The starting design is a 119-residue nanobody that sits against the strands of a bacterial addiction module toxin of the HicA family.

Target sequence: MPNIPIVRAEKLVKVLKKNGFIHFRSKGSHQIFVNKAKKITVSVPVHKGRDLGKGITLAILKDAEISLDKFLKDI

Starting nanobody: EVQLQESGGGLVQAGGSLRLSCAASGRTSGLLAMGWFRQAPGKEREFVAEILLRYGTTYYADSVKGRFTISRDNAKNTVYLQMNSLKPEDTAVYYCAAYDYYYDSYRYWGQGTQVTVSS

This is the structural model for those sequences.
Amino acid sequence: MPNIPIVRAEKLVKVLKKNGFIHFRSKGSHQIFVNKAKKITVSVPVHKGRDLGKGITLAILKDAEISLDKFLKDI
Amino acid sequence: EVQLQESGGGLVQAGGSLRLSCAASGRTSGLLAMGWFRQAPGKEREFVAEILLRYGTTYYADSVKGRFTISRDNAKNTVYLQMNSLKPEDTAVYYCAAYDYYYDSYRYWGQGTQVTVSS
């Protein structure tokens, strides 16, 4: 049960970009990001004015292979 | 290297349906997406549909939304284009294409399959 702050999707997107991810495609509320070097693709639900759920945030960080320490540094 | 093979083209009357298939072989682990493009005589090749391989997310050109459906086989490196309510304006050579991580582009292309829609 990692202790992380609750964040908006925009904050998570900034962290992804600091970690080599670039925007690839969008559909509806979801933005798709790609790290070409690692061949990783992640999908981020973006709803203006709403926080991401902690579970979704942790799942995206795991899929992106971004450690919690790195996430907390990059916030 | 990735090889793409289209099938399923042909002649069909307006209002009819047709299903195209594209089988991918070779080093497919580096692909982000697969898609369909088309080229009518005297026109530039245009985007038709795309499916992202990880999430199954689909995208369509406005001209085909609601009529065409791109899908993939869960167990195979095969994508399909179900074309319903076909119009003469859909007449073209349809190309399967694959988007590669490394080249950041649709690098791999099939040889194309002719679709002809008669009125």

Residues are numbered sequentially along each chain, not by an antibody scheme. All structures and outcomes here come from computational prediction, not from experiment.

The nanobody uses all three of its binding loops, the CDRs. Leu32 in CDR1, Leu52 in CDR2 and Tyr99 in CDR3 gather around the target's Phe24. The nanobody's Glu50, Arg54 and Asp104 form salt bridges with the target's Arg25, Asp63 and Lys36, respectively. Its residues 57 to 59 run alongside the target's Lys27, while its Tyr55 and Tyr101 both hydrogen-bond to the target's Thr41.

Each step makes replacements in the parent, the best nanobody so far, and is judged against it.

Problem: What happens with Glu50→Asp and Arg54→Lys, both in CDR2?

Solution: The pair is predicted to improve binding, and this design becomes the parent. Asp50 keeps the salt bridge to the target's Arg25 with a shorter side chain. Lys54 gives up the bridge to the target's Asp63, but still rests on its Thr41 and adds a hydrogen bond to that residue's backbone. The nanobody's Tyr101 loses a hydrogen bond to the target's Lys39 backbone. Neither replacement can be credited alone.

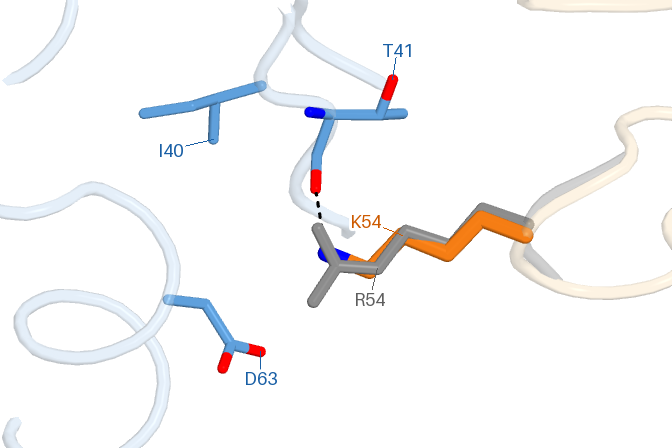
Arg54→Lys near the target's Ile40, Thr41 and Asp63, with the old side chain gray, the new one orange and target residues blue. These views use one predicted model apiece and draw its polar contacts as dashes; only those that persist from model to model count as bonds in the text.

Problem: How does the design fare with Thr58→His in CDR2 and Tyr101→Phe in CDR3?

Solution: The modelled interaction gets much weaker, with no reliable placement on the target, so the parent stays. Thr58 hydrogen-bonds to the target's Lys27, and Tyr101 to its Thr41. Phenylalanine keeps the ring but lacks the hydroxyl, while histidine is bulkier than threonine. Either could upset these polar contacts.

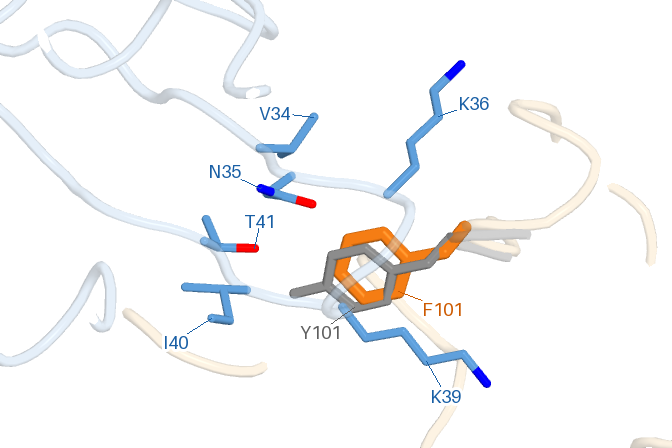
Tyr101→Phe among the target's Val34, Lys39, Ile40 and Thr41.

Problem: What does Asp104→Tyr do in CDR3?

Solution: It is expected to hurt badly and is dropped. Asp104 forms a salt bridge with Lys36, on a target loop. A neutral, bulky tyrosine cannot supply that charge pairing, which may be why no dependable complex emerges.

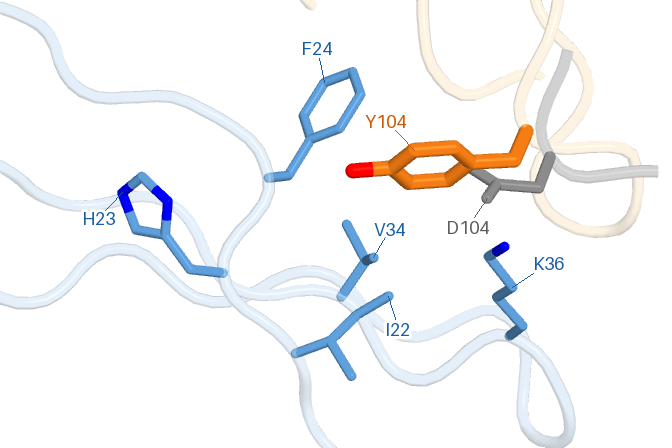
Asp104→Tyr with the target's Phe24, Val34 and Lys36.

Problem: What follows from Leu32→Tyr in CDR1 together with Tyr99→Trp in CDR3?

Solution: This variant is expected to be a far weaker binder and is set aside. In the parent, Leu32 nestles against the target's Phe24, Val34 and Thr41, and Tyr99 also touches Phe24. Enlarging both may crowd that patch, though the variant's position is too uncertain to show a clash.

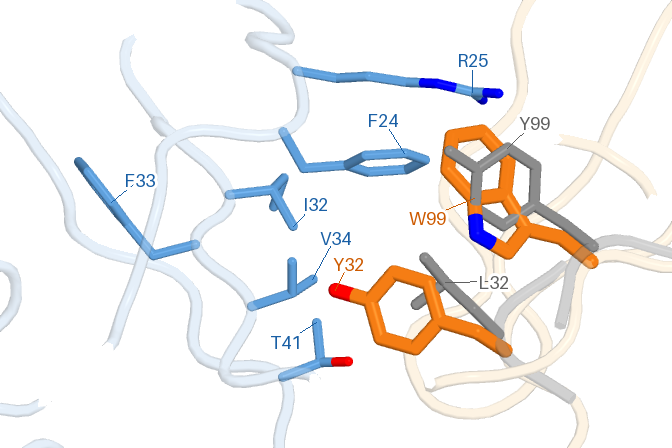
Leu32→Tyr and Tyr99→Trp overlaid on the parent's pose, near the target's Phe24, Val34 and Thr41.

Problem: What is the effect of Tyr101→Asp in CDR3?

Solution: It is predicted to impair binding severely, and the parent is kept. Tyr101 lies across the target's Val34, Lys39 and Ile40 and hydrogen-bonds to its Thr41. With aspartate, no clear binding arrangement is found. A negative charge might seem suited to the nearby lysine, but the site probably needs tyrosine's reach and broad ring.

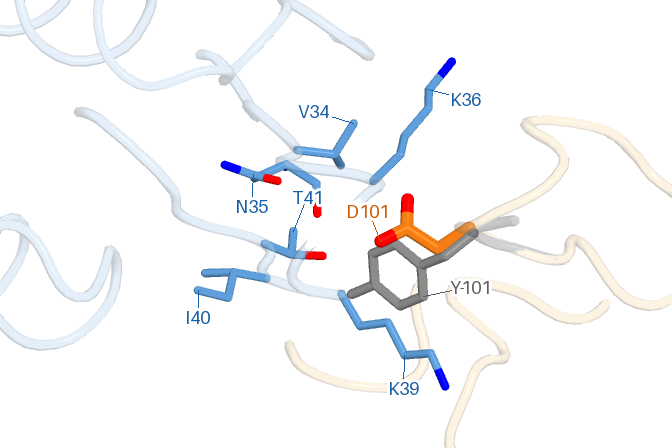
Tyr101→Asp overlaid on the parent's pose, beside the target's Val34, Lys39, Ile40 and Thr41.

Problem: How do Tyr102→Arg and Tyr106→Asn, both in CDR3, affect the design?

Solution: The modelled interaction weakens sharply, leaving no trustworthy complex, and both are discarded. Tyr102 leans on the target's Lys39, while Tyr106 only grazes its Arg25. Arginine would put a positive charge near that lysine, so repulsion is plausible, but losing either ring could also unsettle the loop.

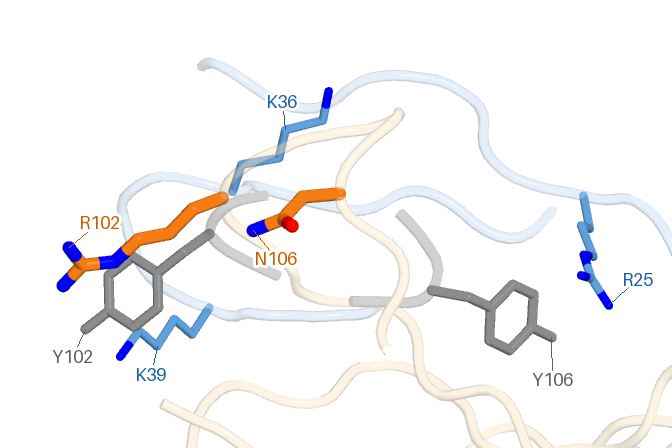
Tyr102→Arg and Tyr106→Asn with the target's Arg25, Lys36 and Lys39.

Problem: What comes of Tyr99→Trp with its CDR3 neighbour Asp100→Glu?

Solution: The result is expected to be a stronger binder and takes over as parent. Trp99 meets the target's Phe24 as tyrosine did, perhaps covering it better with its larger ring system. Neither aspartate nor glutamate at 100 makes lasting target contact, and the nanobody's Asp104 stops nestling against the target's Lys36, though their salt bridge remains. The credit cannot be divided. Since tryptophan is tolerated here, suspicion for the earlier loss shifts toward Leu32→Tyr.

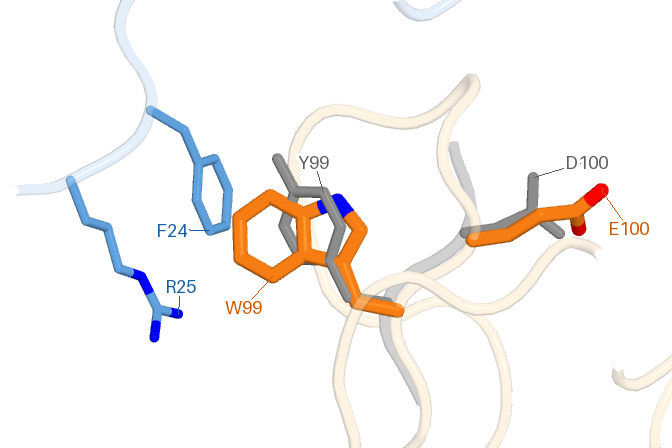
Tyr99→Trp and Asp100→Glu near the target's Phe24 and Arg25.

Problem: Where do Leu32→Trp in CDR1 and Lys54→Tyr in CDR2 lead?

Solution: Together they are expected to hurt greatly, so the parent stands. Leu32 and Lys54 both touch the target's Thr41, and the lysine hydrogen-bonds to its backbone. With large rings at both positions, the nanobody finds no settled placement. This again suggests limited room at 32, although Tyr54 may share the blame.

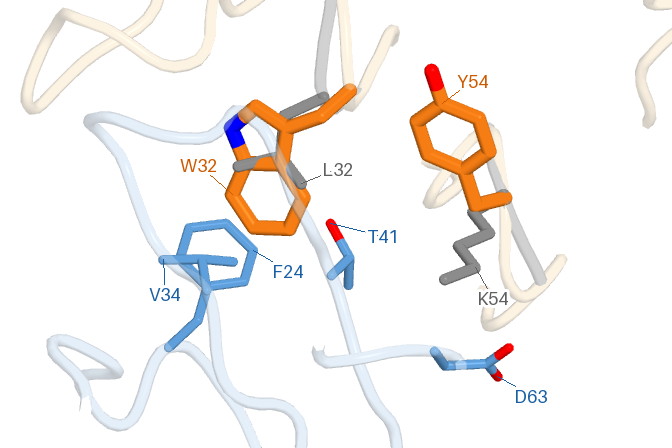
Leu32→Trp and Lys54→Tyr overlaid on the parent's pose, by the target's Phe24, Val34, Thr41 and Asp63.

Problem: What about Leu52→Phe in CDR2 with Tyr106→Trp in CDR3?

Solution: Predicted binding is heavily impaired, and neither is kept. Leu52 fits against the target's Phe24 and Ile32, whereas Tyr106 is peripheral. Phenylalanine is also hydrophobic, but its rigid ring may not fit the same space. The resulting complex is too ill-defined to tell which replacement matters.

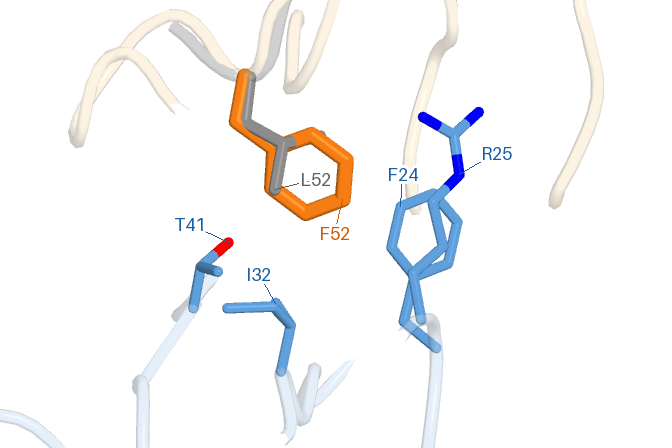
Leu52→Phe overlaid on the parent's pose, next to the target's Phe24, Ile32 and Thr41.

Problem: How does CDR3 respond to Trp99→Met and Tyr101→Val?

Solution: The modelled interaction becomes far weaker, and the parent is unchanged. Trp99 covers the target's Phe24, and Tyr101 spans its Val34, Lys39 and Ile40. The replacements remove both aromatic surfaces and the hydroxyl that can reach the target's Thr41. No convincing complex remains, suggesting that hydrophobic character alone is not enough.

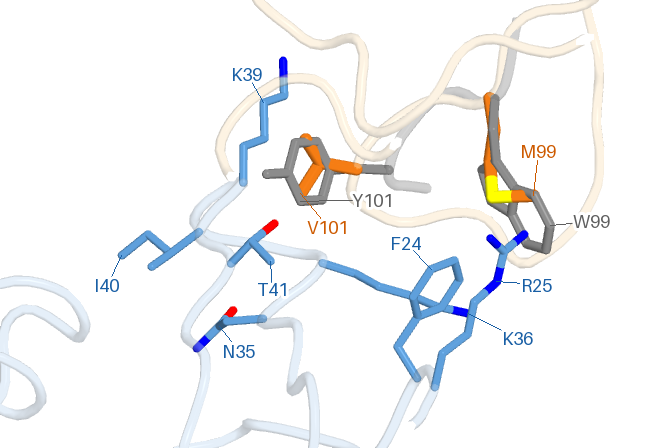
Trp99→Met and Tyr101→Val overlaid on the parent's pose, with the target's Phe24, Lys39, Ile40 and Thr41.

Problem: What results from Tyr59→Phe in CDR2 and Tyr106→Thr in CDR3?

Solution: A much weaker binder is expected, with no secure placement, so the parent continues. Tyr59 lies along the target's Arg25 and Lys27, and phenylalanine should be able to do the same. Tyr106 hardly reaches the target. These contacts do not explain so large a loss.

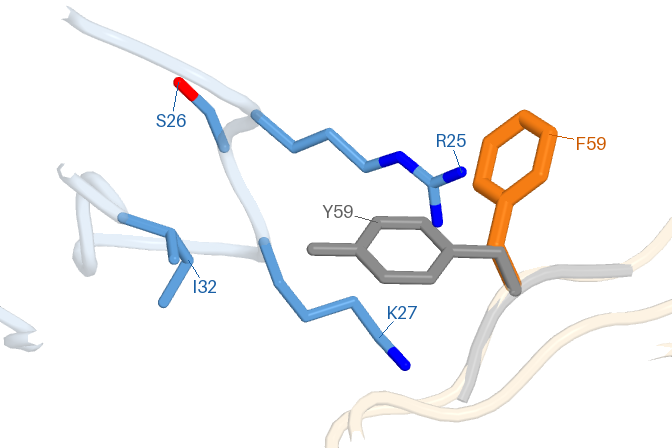
Tyr59→Phe overlaid on the parent's pose, alongside the target's Arg25, Ser26 and Lys27.

Problem: What do Asp50→Trp and Thr57→Tyr do in CDR2?

Solution: They are predicted to impair binding greatly and are left behind. Asp50 pairs with the target's Arg25, and Thr57 sits against its Lys27. Tryptophan removes the negative charge and both replacements add bulk, either of which could explain why the complex can no longer be modelled reliably.

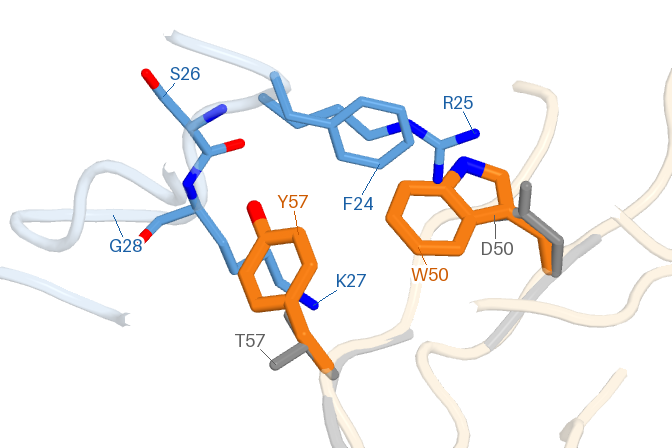
Asp50→Trp and Thr57→Tyr overlaid on the parent's pose, near the target's Arg25 and Lys27.

Problem: What is the outcome of Tyr55→Val in CDR2?

Solution: The modelled interaction gets much stronger, making this the new parent. Tyr55 lies along the target's Thr41, Val42 and Ser43, hydrogen-bonding to the backbone at 41 and 43. Val55 keeps only the packing against Thr41 and Val42. The nanobody's Lys54 also loses its hydrogen bond to the Thr41 backbone, while its Tyr101 gains contact with the target's Lys36. A compact side chain may let the nanobody seat better overall, outweighing the lost bonds.

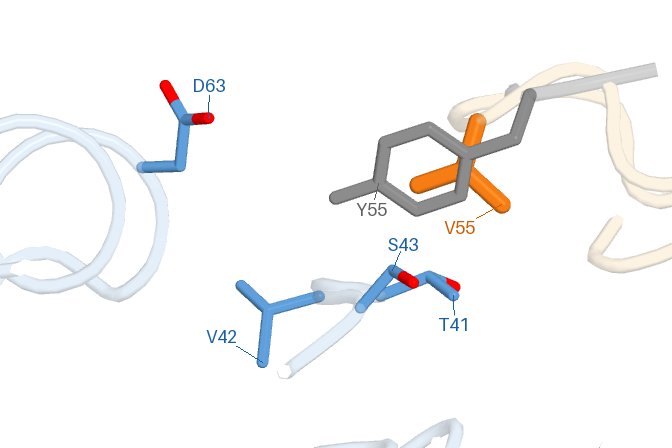
Tyr55→Val beside the target's Thr41, Val42 and Ser43.

Problem: How does Asp50→Trp fare alongside Tyr59→Met, also in CDR2?

Solution: The combination is expected to hurt severely and is not adopted. Both original residues engage the target's Arg25, Asp50 by charge and Tyr59 by laying its ring against it. The variant has neither feature and no well-defined position on the target. Trp50 has now accompanied two large losses, though never alone.

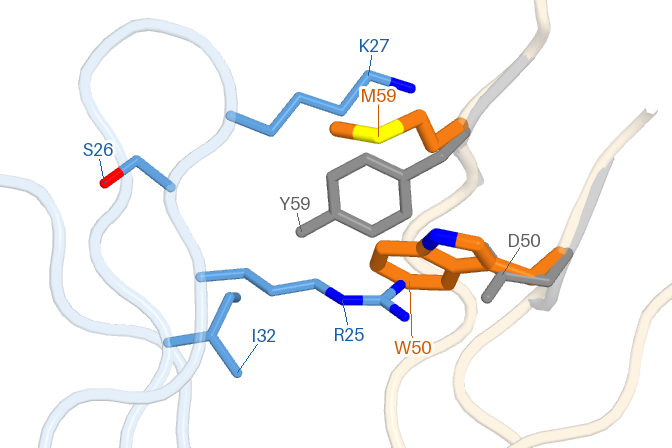
Asp50→Trp and Tyr59→Met overlaid on the parent's pose, with the target's Arg25, Lys27 and Ile32.

Problem: What happens when Thr58→Glu in CDR2 joins Tyr101→Leu in CDR3?

Solution: Predicted binding falls steeply, and the parent holds. Glutamate could in principle pair with the target's Lys27, Thr58's hydrogen-bond partner, but no credible complex forms to show it. Tyr101 now touches the target's Val34, Lys36, Lys39 and Ile40 and hydrogen-bonds to its Thr41 and Lys39 backbone. Leucine, shorter and without a hydroxyl, probably cannot fill that role.

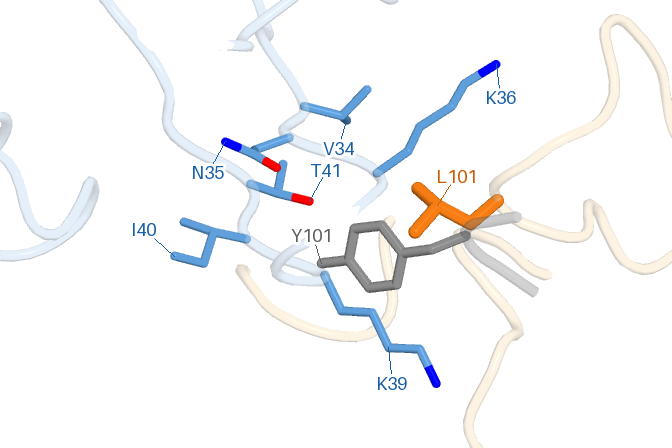
Tyr101→Leu among the target's Val34, Lys36, Lys39, Ile40 and Thr41.

Problem: What does Val55→Phe do in CDR2?

Solution: It is expected to give a far weaker binder, so valine stays. Phe55 touches the target's Thr41 and Val42 and reaches Ser43 as tyrosine did, but the nanobody's Tyr101 loses its contact with the target's Lys36. Both aromatic residues trail valine, suggesting that a ring here compromises the wider fit despite touching more of the strand.

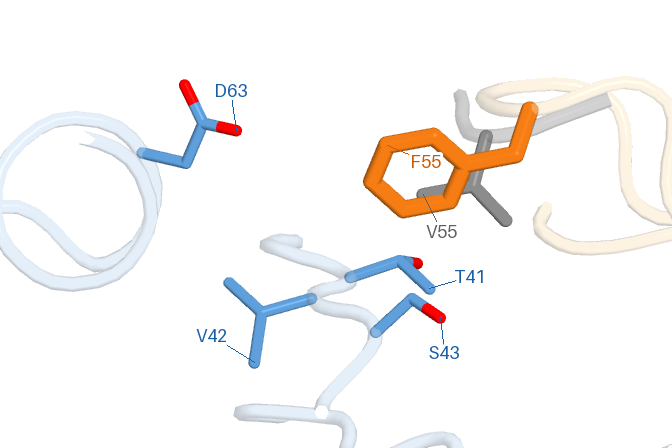
Val55→Phe by the target's Thr41, Val42 and Ser43.

Problem: How does Thr57→Asp in CDR2 change things?

Solution: The modelled interaction gets weaker, and threonine is retained. Asp57 keeps contact with the target's Lys27, reaches its Ile32 and forms a salt bridge with its Arg25. The nanobody's Leu52 also gains contact with that arginine. However, Lys54, Val55 and Tyr59 lose their packing against the target's Thr41, Val42 and Arg25, respectively. The new bridge seems to come at the expense of the rest of CDR2.

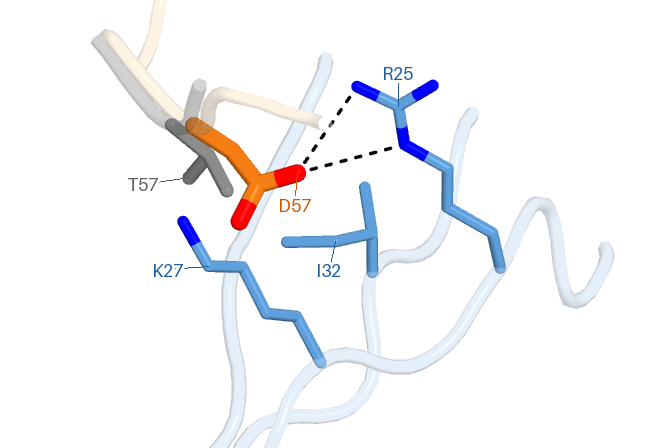
Thr57→Asp with the target's Arg25, Lys27 and Ile32.

Problem: What follows from Asp50→Glu in CDR2 and Tyr106→Glu in CDR3?

Solution: These are predicted to impair binding markedly, and the parent remains. Glu50 preserves the salt bridge to the target's Arg25, while Glu106 makes no consistent target contact. The nanobody's Tyr102 gains contact with the target's Lys36, but Thr58 loses a hydrogen bond to the target's Lys27 and Trp99 slips off its Phe24. Either the longer acid at 50 or the change at 106 could shift these neighbours.

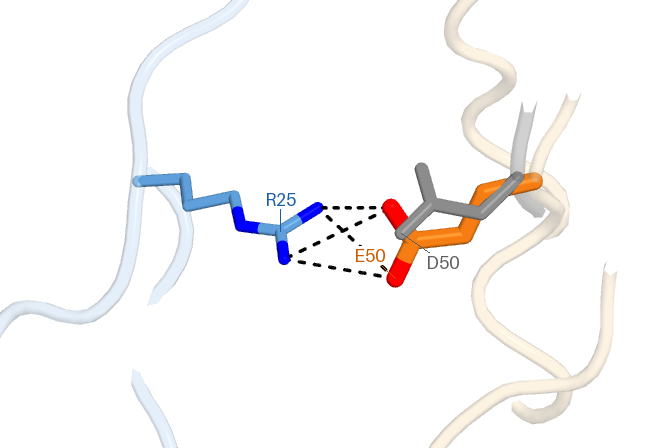
Asp50→Glu facing the target's Arg25.

The best design carries Glu50→Asp, Arg54→Lys, Tyr55→Val, Tyr99→Trp and Asp100→Glu. It is expected to be a much stronger binder than the start, and its interface is modelled with confidence.

Final nanobody: EVQLQESGGGLVQAGGSLRLSCAASGRTSGLLAMGWFRQAPGKEREFVADILLKVGTTYYADSVKGRFTISRDNAKNTVYLQMNSLKPEDTAVYYCAAWEYYYDSYRYWGQGTQVTVSS

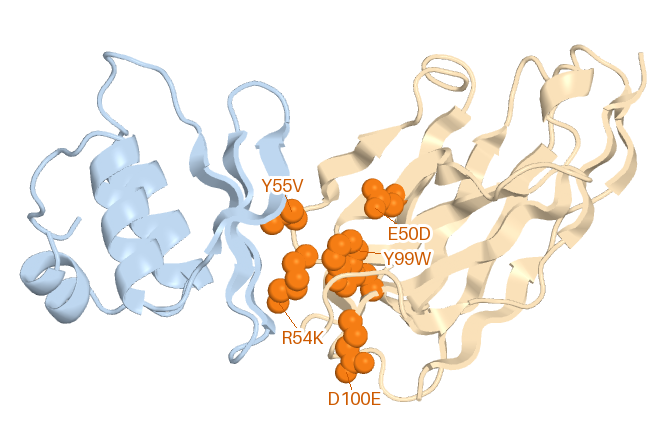
The whole final complex, with the target pale blue, the nanobody pale orange and side chains that differ from the start as orange spheres.

For this target, the predictions favor a close hydrophobic fit flanked by well-placed charges. The binder's Leu32, Leu52 and an aromatic residue at 99, tryptophan in the best design, surround the target's Phe24. Acidic residues at binder positions 50 and 104 meet the target's Arg25 and Lys36, while Thr57, Thr58 and Tyr59 line its Lys27. Along the target's Thr41 strand, the predictions favor Lys54, a compact valine at 55 and tyrosine at 101, which offers both a broad ring and a hydroxyl.

The clearest things to avoid, each tested alone, are a ring at binder position 55, aspartate at 57 or 101, and tyrosine at 104. Larger side chains at 32 or 52, tryptophan at 50 and replacements of Tyr106 also accompany large predicted losses, but only in pairs, so those warnings are less certain. An added contact is worth pursuing only if the rest of the modelled interface stays in place.